Reading an antibody interface on an ArsR-type protein, swap by swap

A histidine on a surface loop, right after a proline, marks this site on an HTH arsR-type domain-containing protein from Pseudomonadota. The binder is an antibody Fv. Every structure and binding outcome here is a computer prediction, and none comes from an assay.

Target: MLMDDVTRISALANESRLAVMRWLKQPRKHFPPQPHGDFDELGVCCTYITEKLGIAPATTTRHMRILADAGLVQATRAGKFTYYKRIDGALEQLGRDLLQL

Starting design: VH: QVQLVESGGGVVRPGRSLRLSCAASGFTLGNYVMNWVRQAPGKGLEWVAYIMPRSIFIYYRDSVKGRFTISRDDSKNTLYLQMNSLRTEDTAVYYCARENTRPRPRGINDFMLDVWGLGTTVTVSS VL: DIVMTQSPLSLSVTPGEPASISCRSSQSLEFYKGIYALDWYLQKPGHSPQLLIYLASKRFSGVPDRFSGSGSGTEYTLKISRVEAEDVGVYYCMQGNELPYTFGQGTKLEIK

The predicted pose of the binder on its target:
Amino acid sequence: MLMDDVTRISALANESRLAVMRWLKQPRKHFPPQPHGDFDELGVCCTYITEKLGIAPATTTRHMRILADAGLVQATRAGKFTYYKRIDGALEQLGRDLLQL
Amino acid sequence: QVQLVESGGGVVRPGRSLRLSCAASGFTLGNYVMNWVRQAPGKGLEWVAYIMPRSIFIYYRDSVKGRFTISRDDSKNTLYLQMNSLRTEDTAVYYCARENTRPRPRGINDFMLDVWGLGTTVTVSS
Amino acid sequence: DIVMTQSPLSLSVTPGEPASISCRSSQSLEFYKGIYALDWYLQKPGHSPQLLIYLASKRFSGVPDRFSGSGSGTEYTLKISRVEAEDVGVYYCMQGNELPYTFGQGTKLEIK
Repeated sequence: MLMDDVTRISALANESRLAVMRWLKQPRKHFPPQPHGDFDELGVCCTYITEKLGIAPATTTRHMRILADAGLVQATRAGKFTYYKRIDGALEQLGRDLLQL
Repeated sequence: QVQLVESGGGVVRPGRSLRLSCAASGFTLGNYVMNWVRQAPGKGLEWVAYIMPRSIFIYYRDSVKGRFTISRDDSKNTLYLQMNSLRTEDTAVYYCARENTRPRPRGINDFMLDVWGLGTTVTVSS
Repeated sequence: DIVMTQSPLSLSVTPGEPASISCRSSQSLEFYKGIYALDWYLQKPGHSPQLLIYLASKRFSGVPDRFSGSGSGTEYTLKISRVEAEDVGVYYCMQGNELPYTFGQGTKLEIK
């Protein structure tokens, strides 16, 4: 299933979303220890992303939905918590697609 | 040795305030989720409040929301519960409890309330 | 909120005999694939609670192997294979699946 080029490019055309993509590449570098969920298996919980961005929780949710709709991150729910991690290879594939323009 | 010791309980009239402290020793409080749990005289356990490391996330039972404030001072290795607008229904022994997590190879870490304090008694009466 | 219901609420056991305590939740406690956020605690007379079992079936360090937990979904059981005098107290189940965390009513265990 291919994502629309405009959708994927637009998802990255935001300073907060770019920052999140960088942080999710190296969660242990950017976030404190996570109580309930493994960073590698589940990703980073929404509360950690919200705190680091310094914005309202609803705004974080919107950013993460934009990234998820673009196929760049995946969301995993466990109890009360939602975790986000990068989808392996997705950003690299976008880079390859852009070079074919 | 890992230990939690609560203090700050006492007898107060309705509408007054108390601040409970929970001093941690033998471990770094800043690495753990912390909880307050209470027990009214002759009754069961009732969870009160939850706080993540760095105070990133805080949650309260509905009956205390807006009146109680959980906080932590990791430099003093101490957990707090500020209790305002106290009611007779708040009369209880208050425990702090450590929520420990242990990494697993996959998925969700193991978690449990593995260390409980000794308790401090709060009595709200006219 | 998830309602936790224990049965029985009181239990009187001859030393050396088995005991079984049930805990039922108003919704599934499956926190994540195959992980059930159900703990068991013992509060001995005059003491603070102590952890026995976590994640439905995992025995906490130092807890005697006569204690075992089982269950999944909405039904959980704590078993004591041979009750000893030191096991006297009130047993609580607690769900850790969602906030607010909630406890069962407690089961008082006494020795005959």

Numbering runs sequentially along each chain and follows no antibody scheme. The histidine is target His36, and the site also includes acidic Asp38, Glu41 and Glu51 and a turn around Lys80. Each mutant is made from, and compared with, the incumbent, meaning the best design so far.

In heavy-chain CDR-H2, Met52 rests on target Phe81, and Ile56 on target Tyr48 and Glu51. Do M52I and I56K damage binding?

Prediction: They do; binding suffers, and the starting design stays. No reliable pose emerges. A branched residue at 52 or a charge at 56 may disturb the packing.

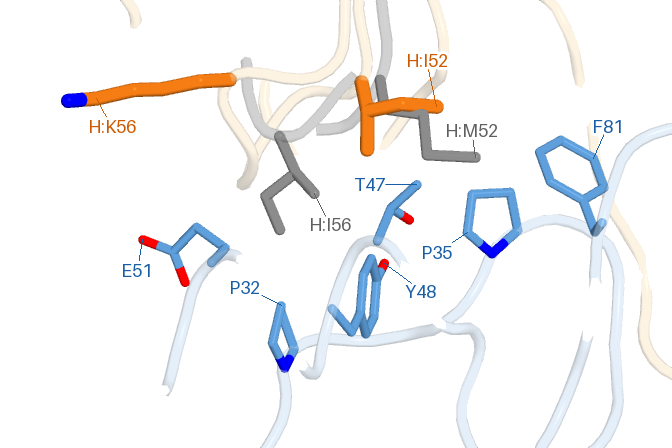
Heavy-chain M52I and I56K are overlaid on the earlier pose near target Tyr48, Glu51 and Phe81, with old side chains gray, new ones orange and target residues blue. Only one of the repeated predictions is pictured each time, with dashes for its possible hydrogen bonds; only those that persist from model to model count as bonds in the text.

Heavy-chain Tyr50 hydrogen-bonds to target His36, while heavy-chain Tyr59 grazes target Lys80. Is binding enhanced by Y50N with Y59I?

Prediction: No, diminished, so both tyrosines stay. The mutant's placement is uncertain, but asparagine may be too short to reach the histidine.

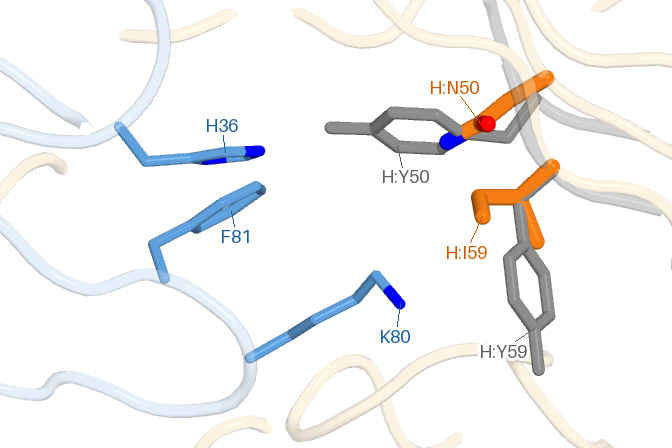
Heavy-chain Y50N and Y59I are overlaid on the earlier pose beside target His36, Lys80 and Phe81.

Heavy-chain Pro53 brushes target Pro35, and its neighbor Arg54 meets target Pro32 and forms a salt bridge with Glu51. Which bin suits P53E with R54L: stronger binder, weaker binder or no change?

Prediction: Weaker binder, and it is dropped. No dependable structure shows why, though trading positive charge for negative near a target glutamate is a plausible cost.

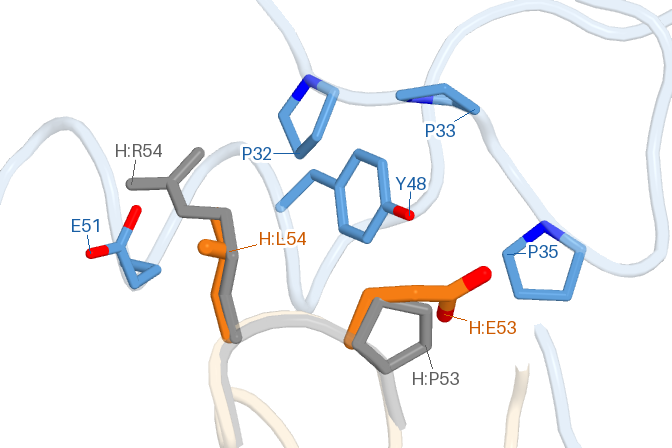
Heavy-chain P53E and R54L are set on the earlier pose near target Pro32, Pro35 and Glu51.

In heavy-chain CDR-H3, Gly107 skims target Asp38 and Glu41, and Asn109 hydrogen-bonds to the backbone of target Pro35 and His36. Do G107N and N109H improve complementarity?

Prediction: No, binding worsens, and the incumbent holds. The pose is unresolved; perhaps the bulkier histidine cannot reproduce asparagine's fit against the loop.

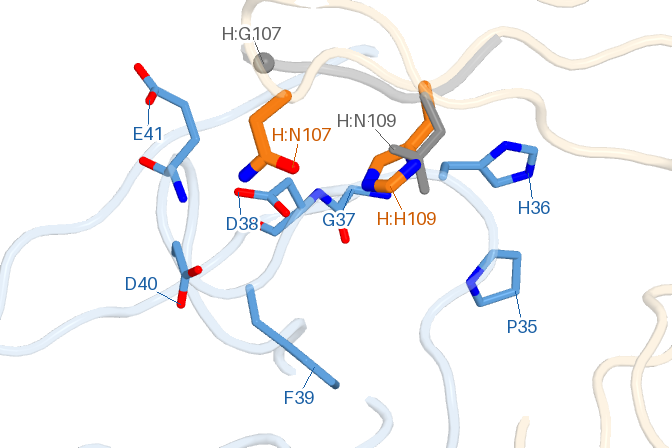
Heavy-chain G107N and N109H are set on the earlier pose along target Pro35 to Glu41.

In light-chain CDR-L1, Phe31 lies against target Ala78 and Gly79, and Tyr32 against target Leu42, Thr76 and Ala78. Do F31Y and Y32G harm binding?

Prediction: They do; binding weakens, and neither is kept. The mutant cannot be placed reliably. Glycine removes a whole ring and may also loosen the loop.

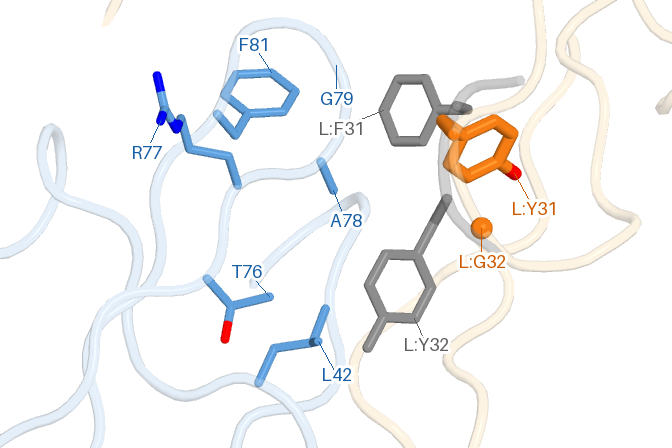
Light-chain F31Y and Y32G are overlaid on the earlier pose near target Leu42, Thr76, Ala78 and Gly79.

Heavy-chain Pro105 has no lasting contact with the target, and nearby Gly107 only skims target Asp38 and Glu41. Is binding enhanced by P105K with G107K?

Prediction: Yes, greatly enhanced, and this mutant becomes the incumbent. Heavy-chain Lys107 makes a backbone-to-backbone hydrogen bond with target Asp38, which heavy-chain Lys105 just reaches. Positive charge probably suits this acidic patch, although no salt bridge appears and neither swap can be credited alone.

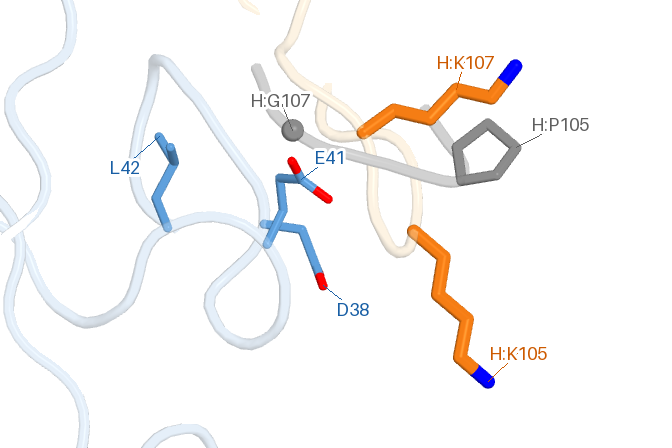
Heavy-chain P105K and G107K appear with target Asp38, Glu41 and Leu42.

Heavy-chain Asn31, in CDR-H1, makes no consistent contact, while light-chain Leu99, in CDR-L3, leans on target Lys80. Where does N31D with L99W belong: stronger binder, weaker binder or no change?

Prediction: Stronger binder, and both swaps join the incumbent. Light-chain Trp99 covers target Lys80 and Phe81. Heavy-chain Tyr50 also gains contact with that phenylalanine, while light-chain Phe31 loses touch with target His36. The broad indole ring may explain the gain, since heavy-chain Asp31 still lacks a partner, but the swaps are not tested separately.

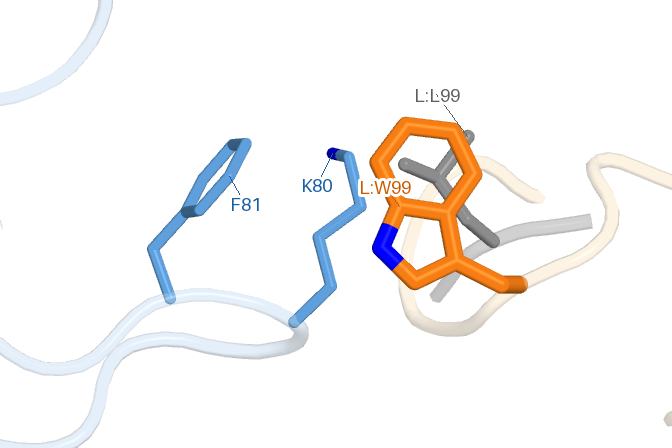
Light-chain L99W appears with target Lys80 and Phe81.

Heavy-chain Ile56 sits against target Tyr48 and Glu51, and heavy-chain Phe111 against target His36. Do I56L and F111L improve the fit?

Prediction: No, binding worsens, and the incumbent stands. Heavy-chain Leu56 keeps the same partners, but Leu111 leaves the histidine and only grazes target Lys80. Heavy-chain Lys107 loses target Glu41, while heavy-chain Pro53 settles on target Pro35. Losing the aromatic ring beside the histidine seems the likelier cost.

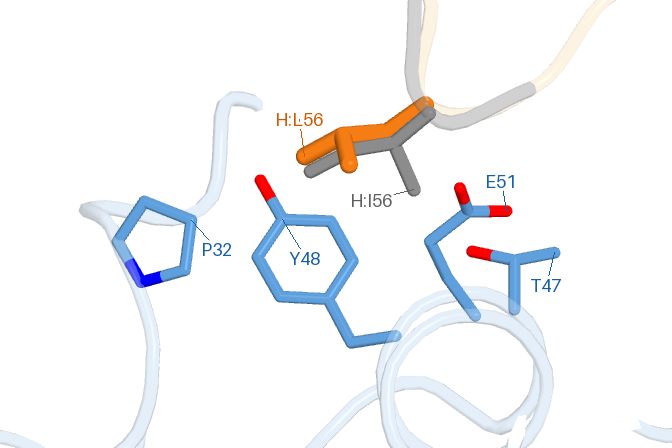
Heavy-chain I56L is drawn with target Thr47, Tyr48 and Glu51.

Light-chain Phe31 covers target Ala78 and Gly79, and light-chain Trp99 covers target Lys80 and Phe81. Do F31S and W99D damage binding?

Prediction: They do; binding suffers badly, and both rings stay. No trustworthy pose results. Small polar residues probably cannot replace this packing, even with an aspartate available to the target lysine.

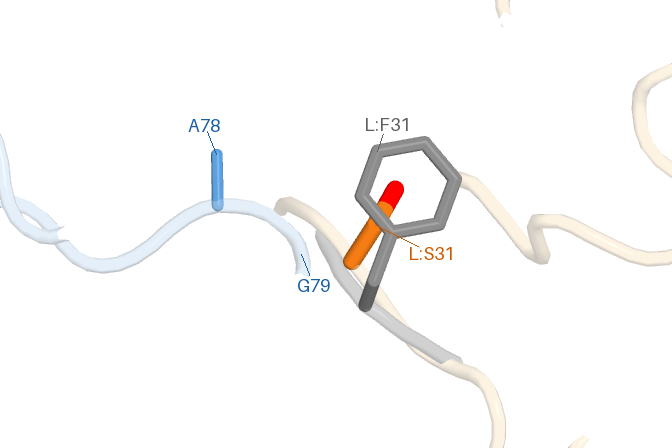
Light-chain F31S is drawn with target Ala78 and Gly79.

Heavy-chain Val33, in CDR-H1, touches target Pro35, and heavy-chain Phe111 touches target His36. Is binding enhanced by V33I with F111R?

Prediction: No, sharply diminished, so the pair is dropped. Heavy-chain Ile33 still meets the proline, but Arg111 puts positive charge near target Lys80. Heavy-chain Asn109 loses its backbone bond to target His36, and heavy-chain Tyr50 and light-chain Trp99 lose target Phe81. Repulsion may compound the loss of the ring.

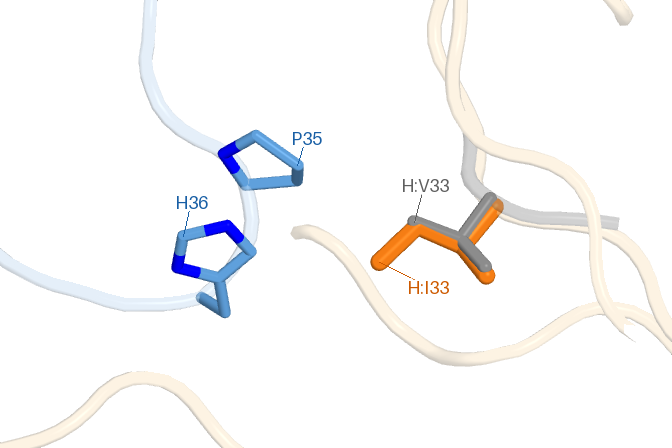
Heavy-chain V33I is shown with target Pro35 and His36.

Heavy-chain Phe57 rests on target Thr47 and Phe81, while light-chain Leu29 has no regular partner. Is F57Y with L29V a stronger binder, a weaker binder or no change?

Prediction: Essentially no change, so the incumbent remains. Heavy-chain Tyr57 keeps the same contacts, suggesting room for a hydroxyl. Light-chain Tyr32 gains a hydrogen bond to target Glu41 and heavy-chain Ile56 reaches target Thr47, but heavy-chain Tyr50 loses target Phe81. These shifts may offset one another.

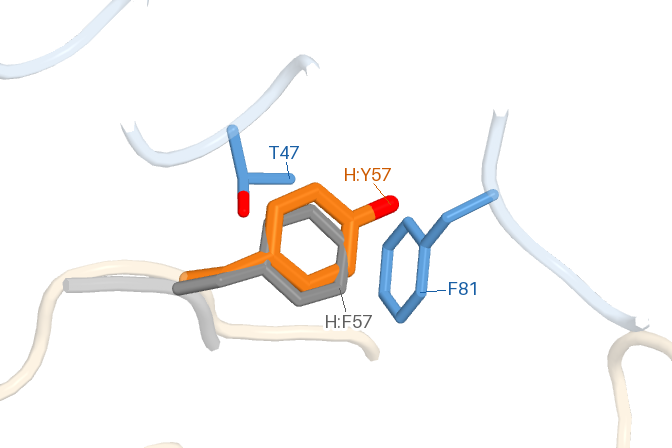
Heavy-chain F57Y is shown with target Thr47 and Phe81.

Heavy-chain Tyr50 hydrogen-bonds to target His36 and lies against Phe81, while heavy-chain Glu99 now only brushes the histidine. Do Y50V and E99H improve complementarity?

Prediction: No, binding worsens greatly, and neither is kept. The pose is uncertain, but valine offers neither tyrosine's hydroxyl nor its reach, which likely contributes.

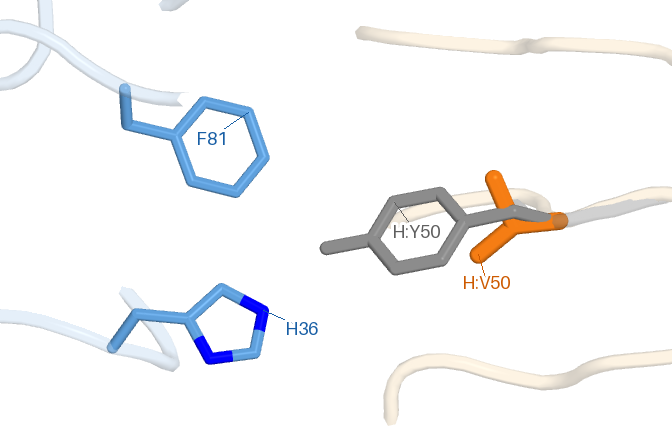
Heavy-chain Y50V is overlaid on the earlier pose near target His36 and Phe81.

Heavy-chain Thr101 nestles against target Pro35 and His36, hydrogen-bonding to the proline's backbone. Light-chain Asn97 bonds backbone to backbone with target Lys80. Do T101S and N97Y harm binding?

Prediction: They do, severely, and the incumbent holds. Light-chain Tyr97 keeps the backbone bond and adds contact with target Gly79, but heavy-chain Ser101 hardly reaches the loop. On the heavy chain, Asn109 also loses its bond to target Pro35, and Tyr50 and Phe57 lose target Phe81, though Glu99 regains a bond to the histidine. Threonine's methyl group may help seat this region.

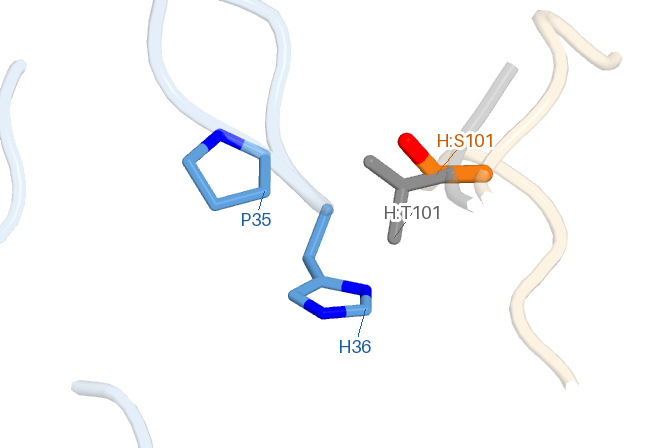
Heavy-chain T101S appears with target Pro35 and His36.

Light-chain Asn97 bonds to the backbone of target Lys80, a residue that light-chain Glu98 lightly touches. Is binding enhanced by N97E with E98W?

Prediction: No, essentially unaltered, and the pair is not adopted. Light-chain Glu97 retains the bond, which needs no particular side chain. Light-chain Trp98 adds packing against target Gly79 and Lys80 without evident benefit.

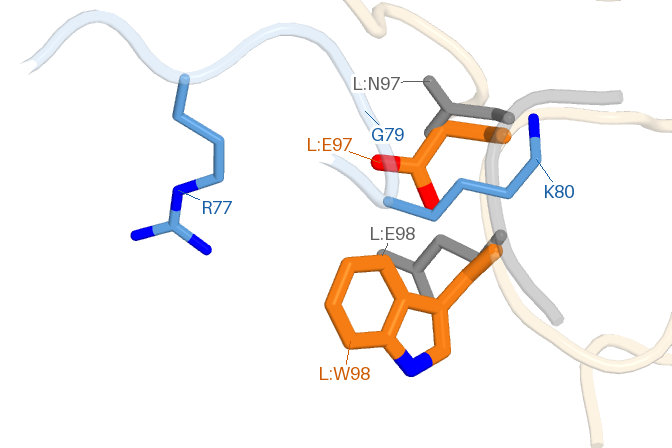
Light-chain N97E and E98W appear with target Arg77, Gly79 and Lys80.

Heavy-chain Val33 sits on target Pro35, while heavy-chain Arg104 has no stable contact. Which bin suits V33K with R104K: stronger binder, weaker binder or no change?

Prediction: A much weaker binder, which is dropped. With no reliable pose, one can only infer that a long, charged lysine fits poorly against the nonpolar proline.

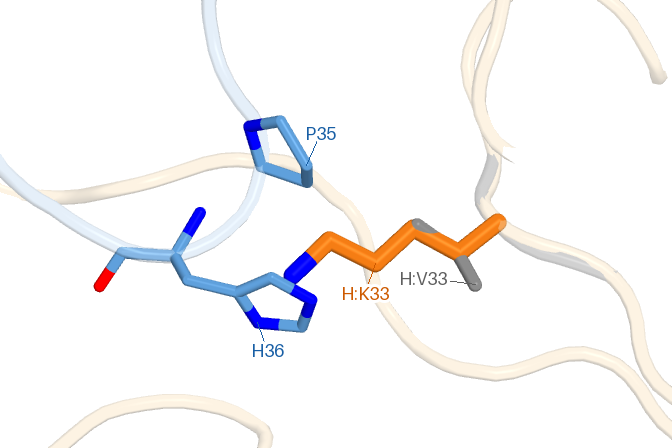
Heavy-chain V33K is set on the earlier pose near target Pro35 and His36.

Light-chain Tyr101 lies along target Lys80 and hydrogen-bonds to it, while light-chain Asn97 holds its backbone. Do N97F and Y101F improve the fit?

Prediction: No, binding worsens markedly, and the incumbent stands. No clear pose emerges. The missing hydroxyl may matter, but so may the ring at light-chain 97, where tyrosine also accompanies a large predicted loss.

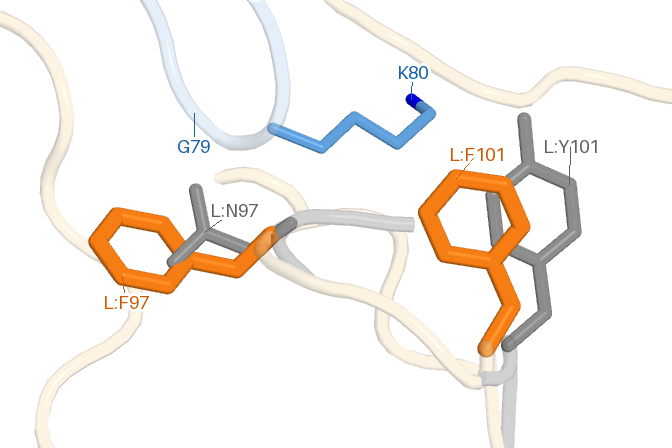
Light-chain N97F and Y101F are set on the earlier pose near target Gly79 and Lys80.

Heavy-chain Arg54 rests on target Pro32, and heavy-chain Thr101 bonds to the backbone of target Pro35. Do R54G and T101V damage binding?

Prediction: They do; binding suffers greatly, and both are discarded. Heavy-chain Gly54 makes no lasting contact. Heavy-chain Val101 still touches the proline but loses the hydrogen bond and its contact with target His36. Valine mimics threonine's shape, so the lost hydroxyl is a likely cost, alongside the lost arginine.

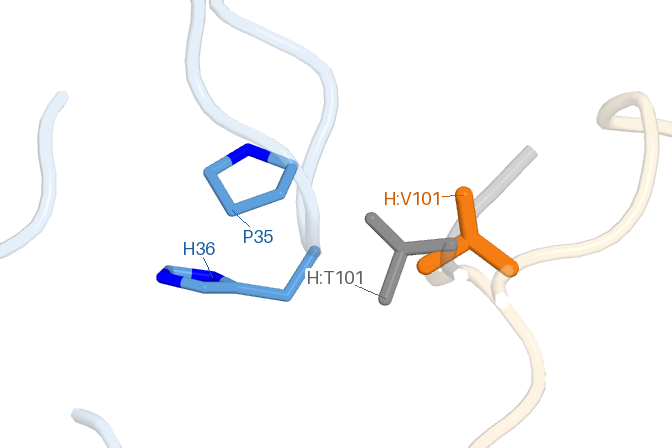
Heavy-chain T101V is drawn with target Pro35 and His36.

Heavy-chain Tyr50 and Phe111 both meet target His36, one by a hydrogen bond and the other by packing. Is binding enhanced by Y50F with F111I?

Prediction: No, greatly diminished, and the incumbent remains. The placement is uncertain, but removing both a hydroxyl and a ring probably leaves the histidine poorly held.

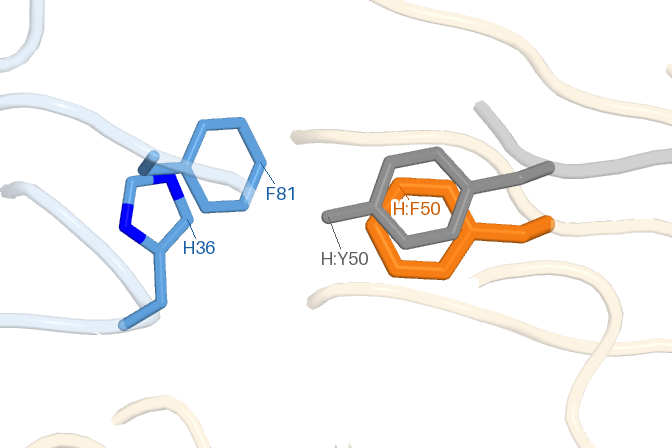
Heavy-chain Y50F is overlaid on the earlier pose beside target His36 and Phe81.

The best design overall carries heavy-chain N31D, P105K and G107K with light-chain L99W. It is predicted to bind far better than the start, and its modelled interface is moderately confident.

Final design: VH: QVQLVESGGGVVRPGRSLRLSCAASGFTLGDYVMNWVRQAPGKGLEWVAYIMPRSIFIYYRDSVKGRFTISRDDSKNTLYLQMNSLRTEDTAVYYCARENTRPRKRKINDFMLDVWGLGTTVTVSS VL: DIVMTQSPLSLSVTPGEPASISCRSSQSLEFYKGIYALDWYLQKPGHSPQLLIYLASKRFSGVPDRFSGSGSGTEYTLKISRVEAEDVGVYYCMQGNEWPYTFGQGTKLEIK

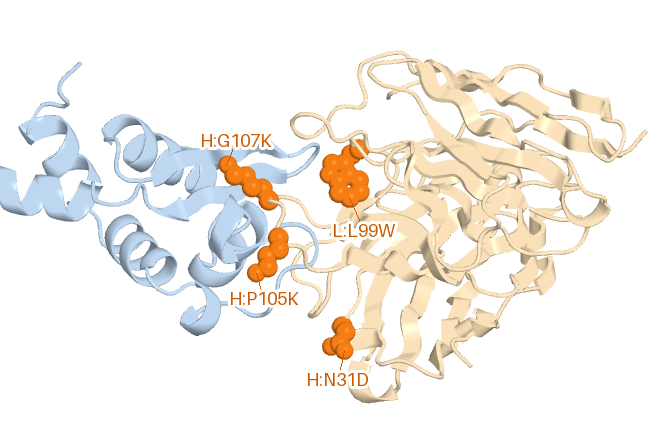
The final complex shows the target in pale blue and the binder in pale orange, with changed side chains as orange spheres.

The predictions favor a binder that encloses target Pro35 and His36. On the heavy chain, that means a compact nonpolar residue at 33, an aromatic ring at 111, and the hydrogen-bonding side chains of Tyr50, Thr101 and Asn109. Heavy-chain Met52, Arg54, Ile56 and Phe57 supply the surrounding packing, and lysines at heavy-chain 105 and 107 together suit the acidic patch around target Asp38.

Along target Ala78 to Phe81, the predictions favor large rings at light-chain 31 and 99, with light-chain Tyr101 bonding to target Lys80. They argue against positive charge at heavy-chain 33 or 111, against stripping rings or hydroxyls from the central contacts, and possibly against a ring at light-chain 97. Because every swap comes paired with another, each single-position preference remains an inference.